# A nanobody at the surface of a bacterial acyl-CoA binding protein

Our target was a bacterial acyl-CoA binding protein, with this sequence: MSDSIENNQMELGQIQQDFEQACAKARQLPDVDPSDLLDLYALYKQAVVGDASGPRPGILDLRKQAKFDAWAAIKGMPVTEAMQSYTRRINELIEELYE

The binder was a nanobody, which started out as: QVQLQESGGGLVQAGGSLRLSCAASGRTFSLYAMGWFRQAPGKEREFVAAVNWKDGSTYYADSVKGRFTISRDNAKNTVFLQMNSLKPEDTAVYYCAGFVLETILLTLEVKTYWGKGTQVTVSS

Modelled complex:
């Protein structure tokens, strides 16, 4: 029981550490397609803040509306899944640079 | 690179109606929204109406709400502005706008493409 709790805490800690490393790597990416940027933004917000809430931005602030819509589309995704998905996507994008 | 072509402008009496069209071509898959702006002589270009291309939601300036309707063609890449109950103060050059999302320095930005404009003149 104690070992199972410690292993779970270590796994969660690794997910968090990998996520933080991926955030740092993201700063070195070239410009990616807007759809990829929106996906990464949504996963980041879900991982750090949780579910989207509040009023949807209007069309005259289209940048904010697009970001909000992408985040709202993954409402309910668990924080650890958001972290893992973000990390996986960053690593995939980095690997595409070295092909 | 998106190209926009307006049509349907002209002269109409107050109380009349006019229908504007705007066809988009080029990299149209990148369009996120389309809309209409207008500019009267000596005034700044002002927002009239827009439609979000992803979910179809529509938006109107208060000055045209209830009189103008923005819609899009089933074939996509074309928007319409139905202008009813026209007033002399609606006289302007009407510009179609296409809004594209892009990434600049890892930041989401909006690129706006403009049509050449079409003149609408409402006589009293």
């Amino acid at each position: 029981m104690s070992d199972s709790i410690e292993n779970n805490q270590m796994e969660l800690g690794q997910i968090q550490q990998d996520f933080e490393q991926a955030c740092a790597k993201a700063r070195q990416l070239p410009d990616v397609d807007p759809s990829d940027l929106l996906d990464l933004y949504a996963l980041y917000k879900q991982a750090v803040v949780g579910d989207a809430s509040g009023p949807r931005p209007g069309i005259l602030d289209l940048r904010k509306q697009a970001k909000f819509d992408a985040w709202a589309a993954i409402k309910g995704m668990p924080v650890t899944e958001a972290m893992q998905s973000y990390t996986r996507r960053i690593n995939e994008l980095i690997e595409e640079l070295y092909e | 690179q998106v190209q926009l072509q307006e049509s349907g402008g002209g002269l109409v009496q107050a109380g009349g109606s006019l229908r504007l069209s705007c066809a988009a071509s080029g990299r149209t898959f990148s369009l996120y929204a389309m809309g209409w702006f207008r500019q009267a002589p000596g005034k700044e270009r002002e927002f009239v109406a827009a439609v979000n291309w992803k979910d179809g939601s529509t938006y109107y300036a208060d000055s045209v709400k209830g009189r103008f309707t923005i819609s899009r063609d089933n074939a996509k890449n074309t928007v319409f502005l139905q202008m009813n109950s026209l007033k002399p103060e609606d006289t302007a050059v009407y510009y179609c706008a296409g809004f594209v999302l892009e990434t600049i320095l890892l930041t989401l930005e909006v690129k706006t493409y403009w049509g050449k404009g079409t003149q609408v003149t409402v006589s009293s």

Let's look at the site, numbering each chain sequentially rather than by an antibody scheme. One side ran from target Ala26 to Leu40, where a loop carrying Asp31 and Val32 led into a helix bearing Pro34, Leu37 and Leu38. The other ran from Arg56 to Asp69, mixing hydrophobic Ile59, Leu60 and Leu62 with polar neighbours such as Gln65. The nanobody's CDR3 loop spanned both sides, while CDR1, CDR2 and framework Phe47 met the second.

Every structure and every effect on binding described here was computed, not measured. Each variant was made from, and compared with, the best design up to that point, which I'll call the parent sequence.

## CDR2 and the middle of CDR3

We begin with binder Ser57 to Arg, in CDR2, where the serine only grazed target Arg56. Predicted binding was far weaker. The nanobody could not be placed with confidence, so there were no new contacts to inspect, but repulsion between neighbouring arginines is a reasonable guess.

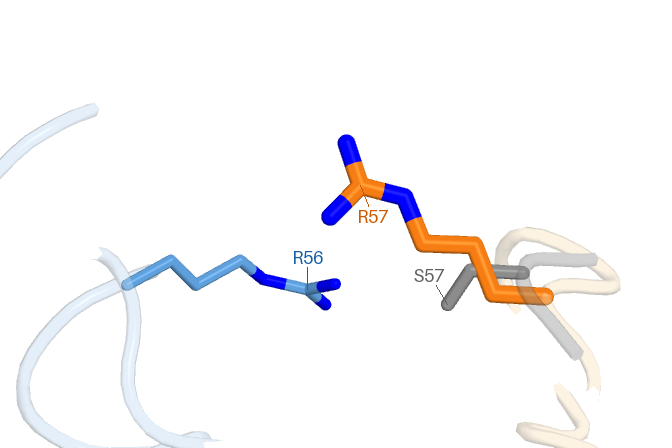
Binder Ser57 to Arg beside target Arg56, with the old side chain in gray, the new one in orange and the target in blue. Here and below, any dashes link polar atoms that lie close in one sampled model; a bond that most other predictions lack is treated as absent in the text.

Nearby, binder Asn52, which hydrogen-bonded to target Gln65, was changed to Phe. This gave much weaker predicted binding and no reliable model of the complex. A phenyl ring cannot replace an amide's hydrogen bond, and its bulk may have added to the cost.

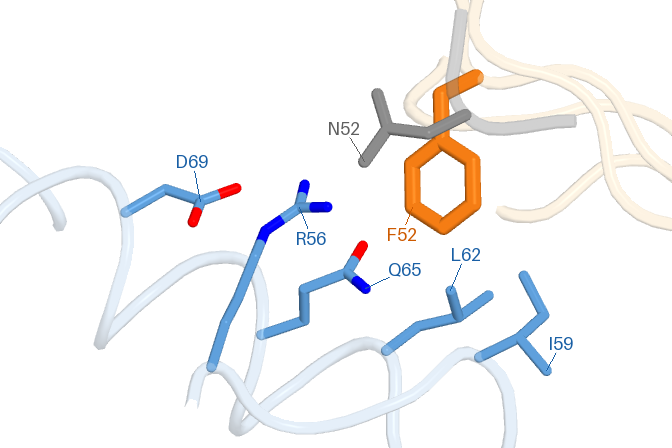
Binder Asn52 to Phe, with target Arg56, Ile59, Leu62, Gln65 and Asp69.

In CDR3 came binder Thr103 to Asn. The threonine rested against target Asp31 and Leu37 and hydrogen-bonded to the backbone of Val32. Predicted binding was about the same, and the parent sequence stayed. Asparagine kept the Val32 bond and the Leu37 contact, although the backbones of binder Leu105 and Leu106 lost their bonds to target Asp31. Apparently another small polar residue could do threonine's main job.

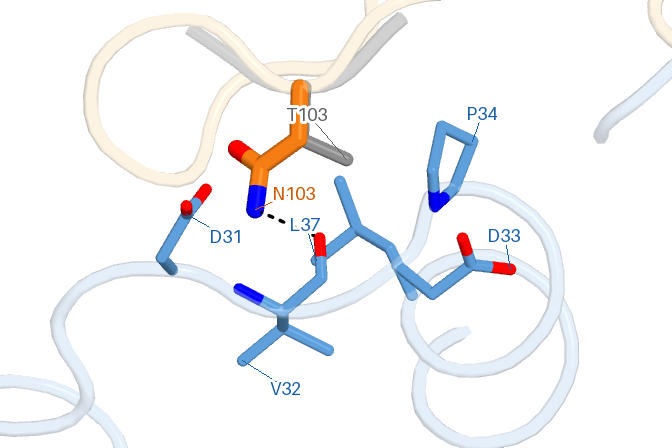
Binder Thr103 to Asn, with target Asp31 through Pro34 and Leu37.

Back in CDR2, binder Asn52 to Ser shortened the side chain that bonded to target Gln65. Binding was predicted to be weaker, and the bound arrangement was uncertain. Serine can form hydrogen bonds, but it probably lacked the reach or geometry of asparagine here.

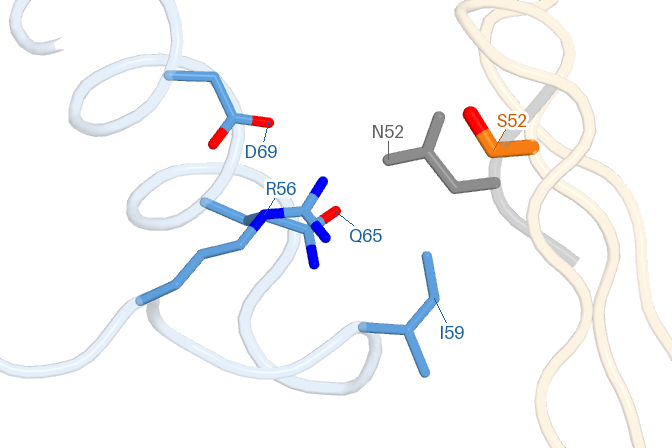
Binder Asn52 to Ser, with target Arg56, Ile59, Gln65 and Asp69.

## Along CDR3, from target Leu62 to Asp31

At the base of CDR3, binder Phe99 to Ser removed a ring that lay against target Leu62. Predicted binding became stronger, and this variant became the parent sequence. Notice that serine hardly reached Leu62, so added contact cannot explain the gain. Perhaps the ring had crowded the base of the loop, while other binder residues already covered that leucine.

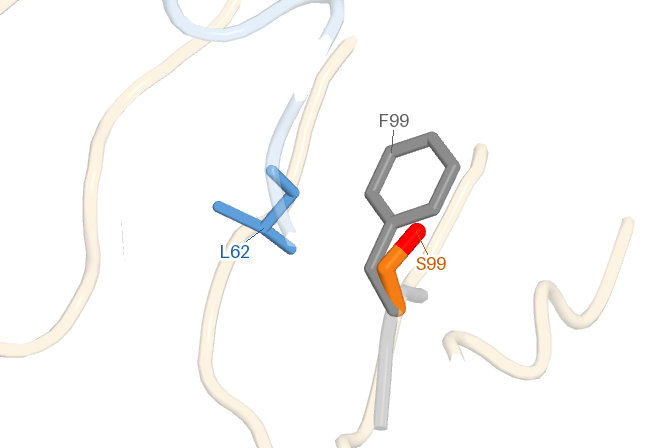
Binder Phe99 to Ser beside target Leu62.

Further along, binder Ile104 to His replaced a residue that just brushed target Asp31. The prediction was for stronger binding, and His104 was carried forward. Histidine touched Asp31 just as lightly, leaving the result unexplained by contacts. A polar side chain may simply have suited a position beside an acidic residue.

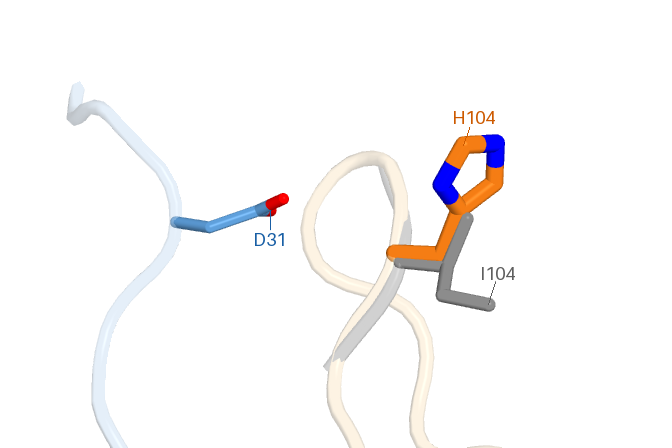
Binder Ile104 to His beside target Asp31.

The next variant combined binder Leu105 to Asn with Leu106 to Met. Both leucines hydrogen-bonded through their backbones to target Asp31, and Leu106 also leaned on target Leu29. Together the substitutions strengthened predicted binding, and both entered the parent sequence. The backbone bonds survived, and Met106 reached target Val32 as well as Leu29. Flexible methionine may have fitted that hydrophobic patch better, or asparagine may have suited a position with little to pack against. The pair did not tell us which mattered.

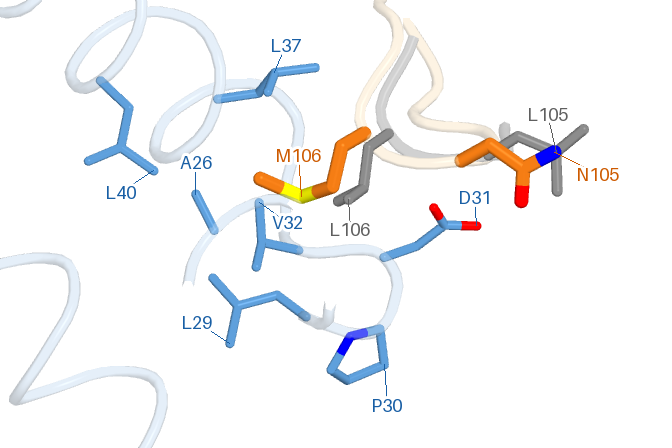
Binder Leu105 to Asn and Leu106 to Met, with target residues including Leu29, Asp31 and Val32.

## The rim near target Arg63 and Arg56

Then came binder Glu109 to Gly, at a CDR3 position with no lasting contact with the target. Predicted binding was essentially unchanged, so glutamate stayed. Glycine found no steady partner either, though binder Thr103 picked up a contact with target Pro34. The side chain at 109 seemed to contribute little.

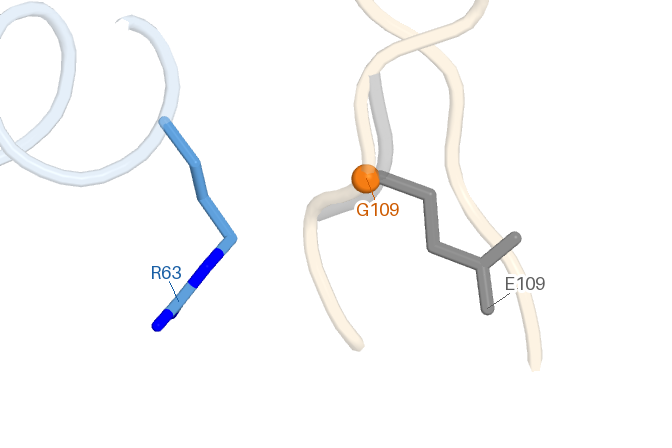
Binder Glu109 to Gly, with target Arg63.

Binder Ser57 to Leu returned to the CDR2 serine that skimmed target Arg56. It made little difference to predicted binding and was not kept. Leucine, too, only skimmed Arg56. Since this larger, neutral residue was tolerated, the earlier trouble with arginine was more likely its charge than its size.

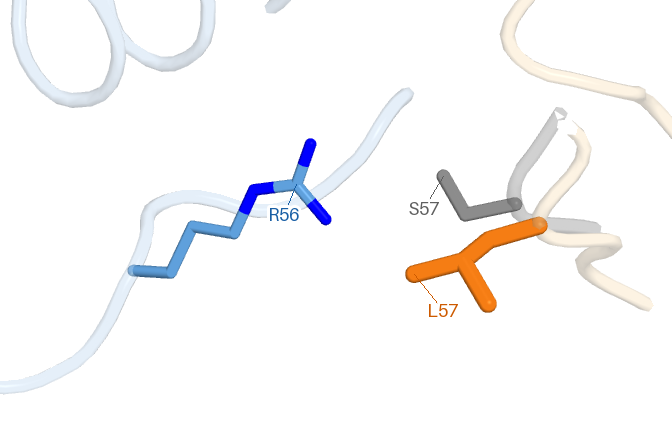
Binder Ser57 to Leu beside target Arg56.

## CDR3 against the target's helices and loop

Now consider binder Met106 to Ala together with Leu108 to Phe. The methionine touched target Leu29 and Val32 and bonded through its backbone to Asp31, while the leucine nestled among target Pro34, Leu37, Leu38, Arg63 and Lys67. Predicted binding was far weaker. Ala106 kept only the backbone bond. Phe108 lost Pro34, retained the other neighbours and gained a backbone hydrogen bond to Arg63. Lost hydrophobic packing at 106, an awkward ring at 108, or both could have been responsible.

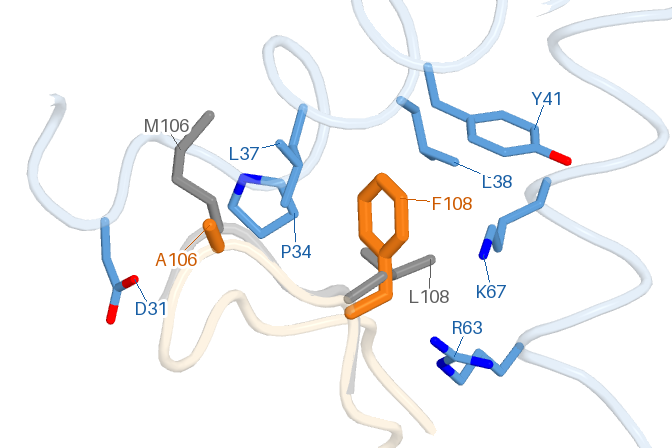
Binder Met106 to Ala and Leu108 to Phe, with target residues including Asp31, Pro34, Leu37, Leu38, Arg63 and Lys67.

Binder Thr103 to Trp put a large ring system where threonine had touched target Asp31 and Leu37 and bonded to the Val32 backbone. The variant was predicted to bind much more weakly. Tryptophan lay against Val32 and Leu37, but the hydrogen bond was gone. Elsewhere, binder Leu101 left target Pro34, binder Asn105 lost its bond to target Asp31, and binder Met106 left target Leu29. The bulk probably displaced the surrounding loop.

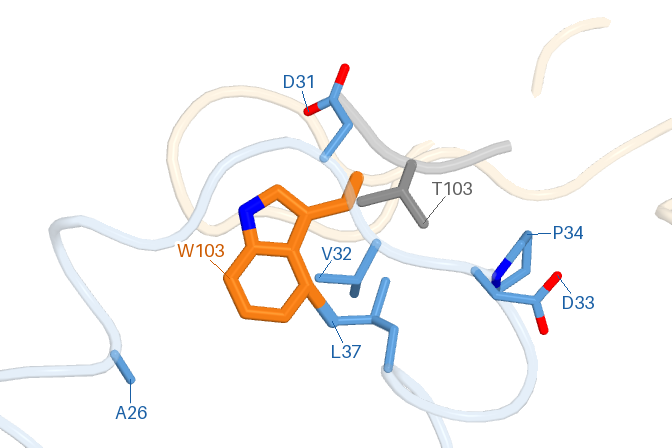
Binder Thr103 to Trp, with target Ala26, Asp31 through Pro34 and Leu37.

With binder Leu101 to Asn, the residue being replaced bridged target Pro34 and Leu62, on opposite sides of the site. Predicted binding weakened sharply, and no dependable structure emerged. Asparagine is close to leucine in size, so its polarity was the likely problem between these nonpolar partners.

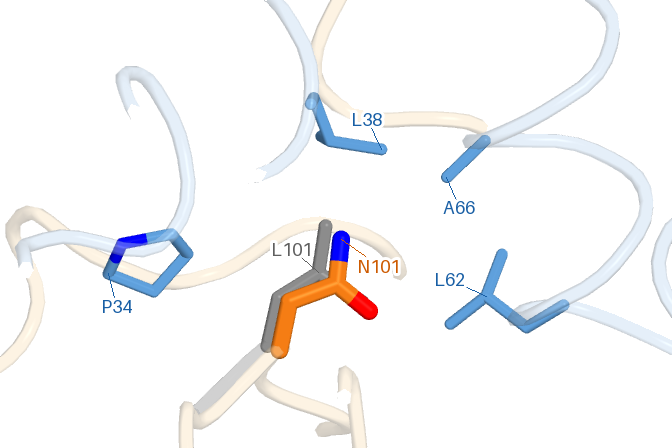
Binder Leu101 to Asn, with target Pro34, Leu38, Leu62 and Ala66.

Next was binder Asn105 to Ser, at a residue whose backbone bonded to target Asp31. Predicted binding held about level, and the parent sequence kept asparagine. Serine made the same bond, and binder Thr103 gained a contact with target Pro34. That tolerance makes sense if position 105 worked mainly through its backbone.

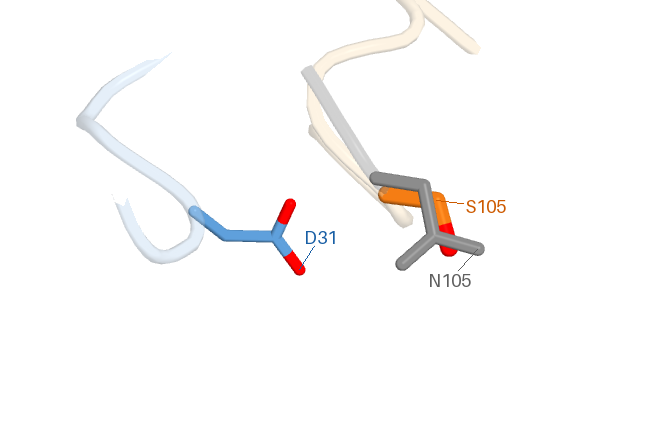
Binder Asn105 to Ser beside target Asp31.

Binder Ser99 to Tyr brought a ring back to where serine scarcely met target Leu62. The result was weaker predicted binding, even though tyrosine restored packing against Leu62. Both aromatic residues had now fared worse than serine, suggesting that a large ring here cost more than its contact returned.

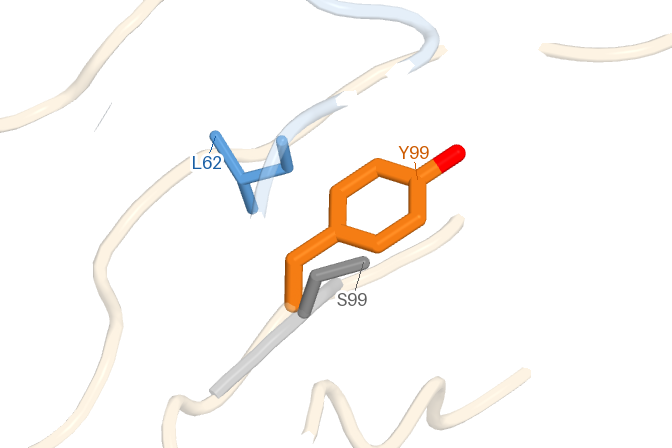
Binder Ser99 to Tyr beside target Leu62.

Binder Thr103 to Tyr kept a hydroxyl at the position that bonded to the target's Val32 backbone and touched Asp31 and Leu37. Predicted binding came out far weaker. Tyrosine contacted Val32 and Leu37 but bonded instead to the backbone of target Ala26. Binder Asn105 and Met106 lost their backbone bonds to Asp31, and Met106 shifted from target Leu29 to Arg27. A hydroxyl held so much further out seems to have pulled the loop out of register.

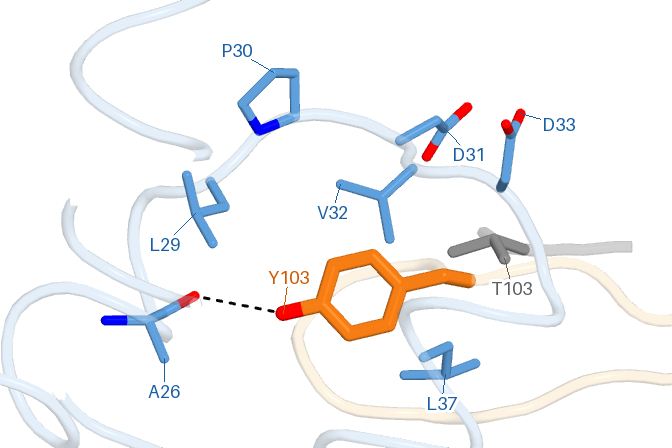
Binder Thr103 to Tyr, with target Ala26, Leu29 through Asp33 and Leu37.

Binder Leu101 to His again changed the residue between target Pro34 and Leu62. Binding was predicted to be much weaker. Histidine kept both partners and added target Ala66. Meanwhile, binder Met106 gained packing against target Asp31, binder Leu108 lost target Lys67, and binder Asp55 was no longer close to the like charge of target Asp69. These contacts do not readily explain so large a drop. Taken with the asparagine result, it suggests that burying a polar group here was costly.

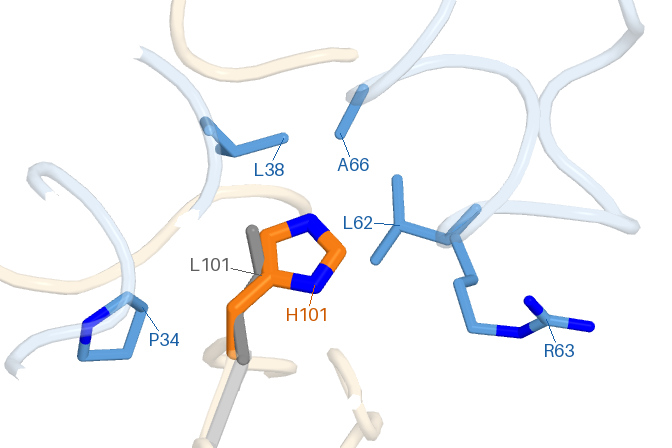
Binder Leu101 to His, with target Pro34, Leu38, Leu62, Arg63 and Ala66.

## Across CDR1, CDR2 and CDR3

In CDR1, binder Tyr32 to Glu exchanged a ring resting on target Leu62 and Ala66 for an acid. Predicted binding barely moved, and tyrosine was retained. Glutamate touched Leu62 but not Ala66. Binder Ala33 gained a contact with target Ile59, while binder Tyr59 lost a hydrogen bond to target Arg56. The ring at 32 appeared to be dispensable.

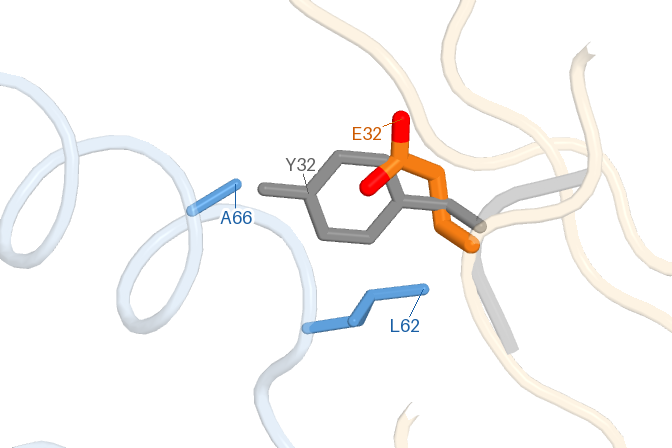
Binder Tyr32 to Glu, with target Leu62 and Ala66.

Another variant paired binder Tyr32 to Phe with Tyr59 to Arg. Tyr32 lay on target Leu62 and Ala66, while Tyr59, in CDR2, touched target Ile59 and hydrogen-bonded to Arg56 and Gln65. Predicted binding was weaker. Phe32 kept only Leu62, and Arg59 only Ile59. Binder Ser57 gained a bond to target Arg56 and binder Ala33 reached target Ile59, but binder Leu101 lost target Pro34. Given the tolerance at 32, I suspect the lost tyrosine bonds or the new charge near Arg56, though neither substitution was tested alone.

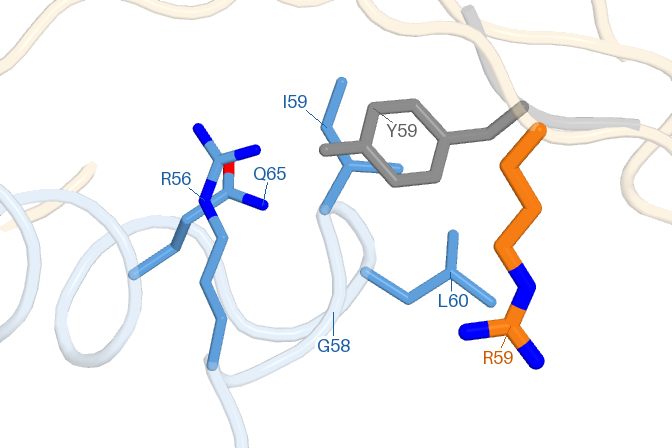
Binder Tyr59 to Arg, with target Arg56, Gly58, Ile59, Leu60 and Gln65.

In CDR3, binder Thr103 to Leu placed a hydrocarbon side chain where threonine met target Asp31 and Leu37 and bonded to the Val32 backbone. This left predicted binding far weaker. Leucine touched Asp31, Val32 and Leu37 but could not make the hydrogen bond, and binder Met106 came away from target Leu29 and Val32. Of the replacements at 103, only asparagine kept that bond and only asparagine was tolerated, so the bond, along with compact size, probably mattered more than extra packing.

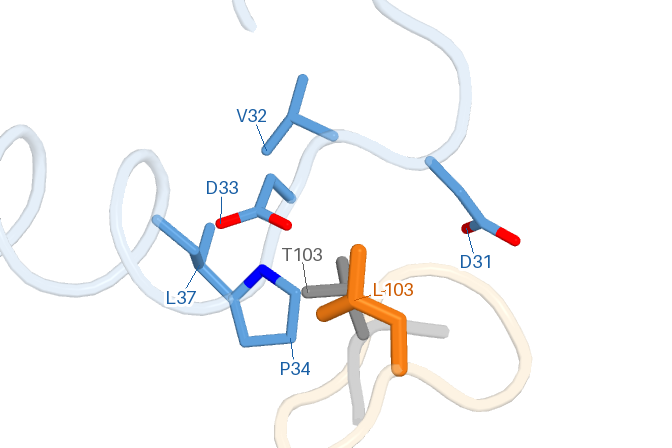
Binder Thr103 to Leu, with target Asp31 through Pro34 and Leu37.

## The interface as a whole

The best design carried Phe99 to Ser, Ile104 to His, Leu105 to Asn and Leu106 to Met, all in the binder's CDR3. Its predicted binding was far stronger than that of the starting nanobody, and its interface was modelled with moderate confidence.

Its sequence was: QVQLQESGGGLVQAGGSLRLSCAASGRTFSLYAMGWFRQAPGKEREFVAAVNWKDGSTYYADSVKGRFTISRDNAKNTVFLQMNSLKPEDTAVYYCAGSVLETHNMTLEVKTYWGKGTQVTVSS

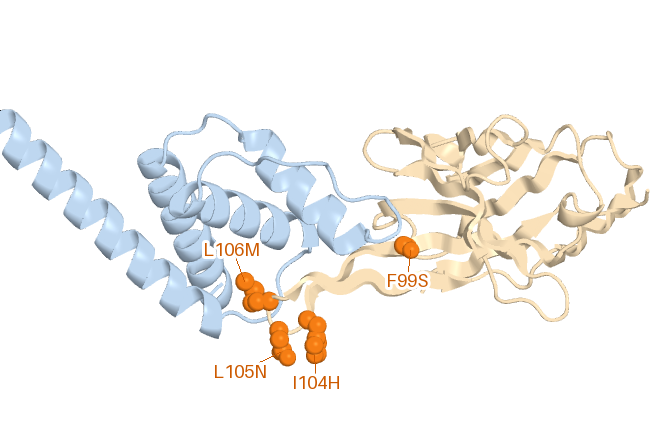
The whole final complex, with the target in pale blue, the binder in pale orange and the side chains that differ from the start as orange spheres.

So what does this target want from a binder? In CDR3, the predictions favored nonpolar leucine at 101, between target Pro34 and Leu62, and a small hydrogen-bonding residue at 103, facing the backbone of target Val32. They favored serine over an aromatic ring at 99, and histidine over isoleucine at 104. Binder positions 105 and 106 held target Asp31 through their backbones, with asparagine or serine about equally suitable at 105. Methionine at 106 and leucine at 108 supplied hydrophobic packing, although those positions were changed only in paired substitutions.

In CDR2, the predictions favored asparagine at 52 and, less certainly, tyrosine at 59, both bonding to target Gln65. Binder positions 32 and 109 offered some freedom, as did 57 for a neutral residue. The things to avoid, on this computed evidence, were a positive charge beside target Arg56, a polar side chain at binder 101, and bulk at 99 or 103, even where it made new contacts.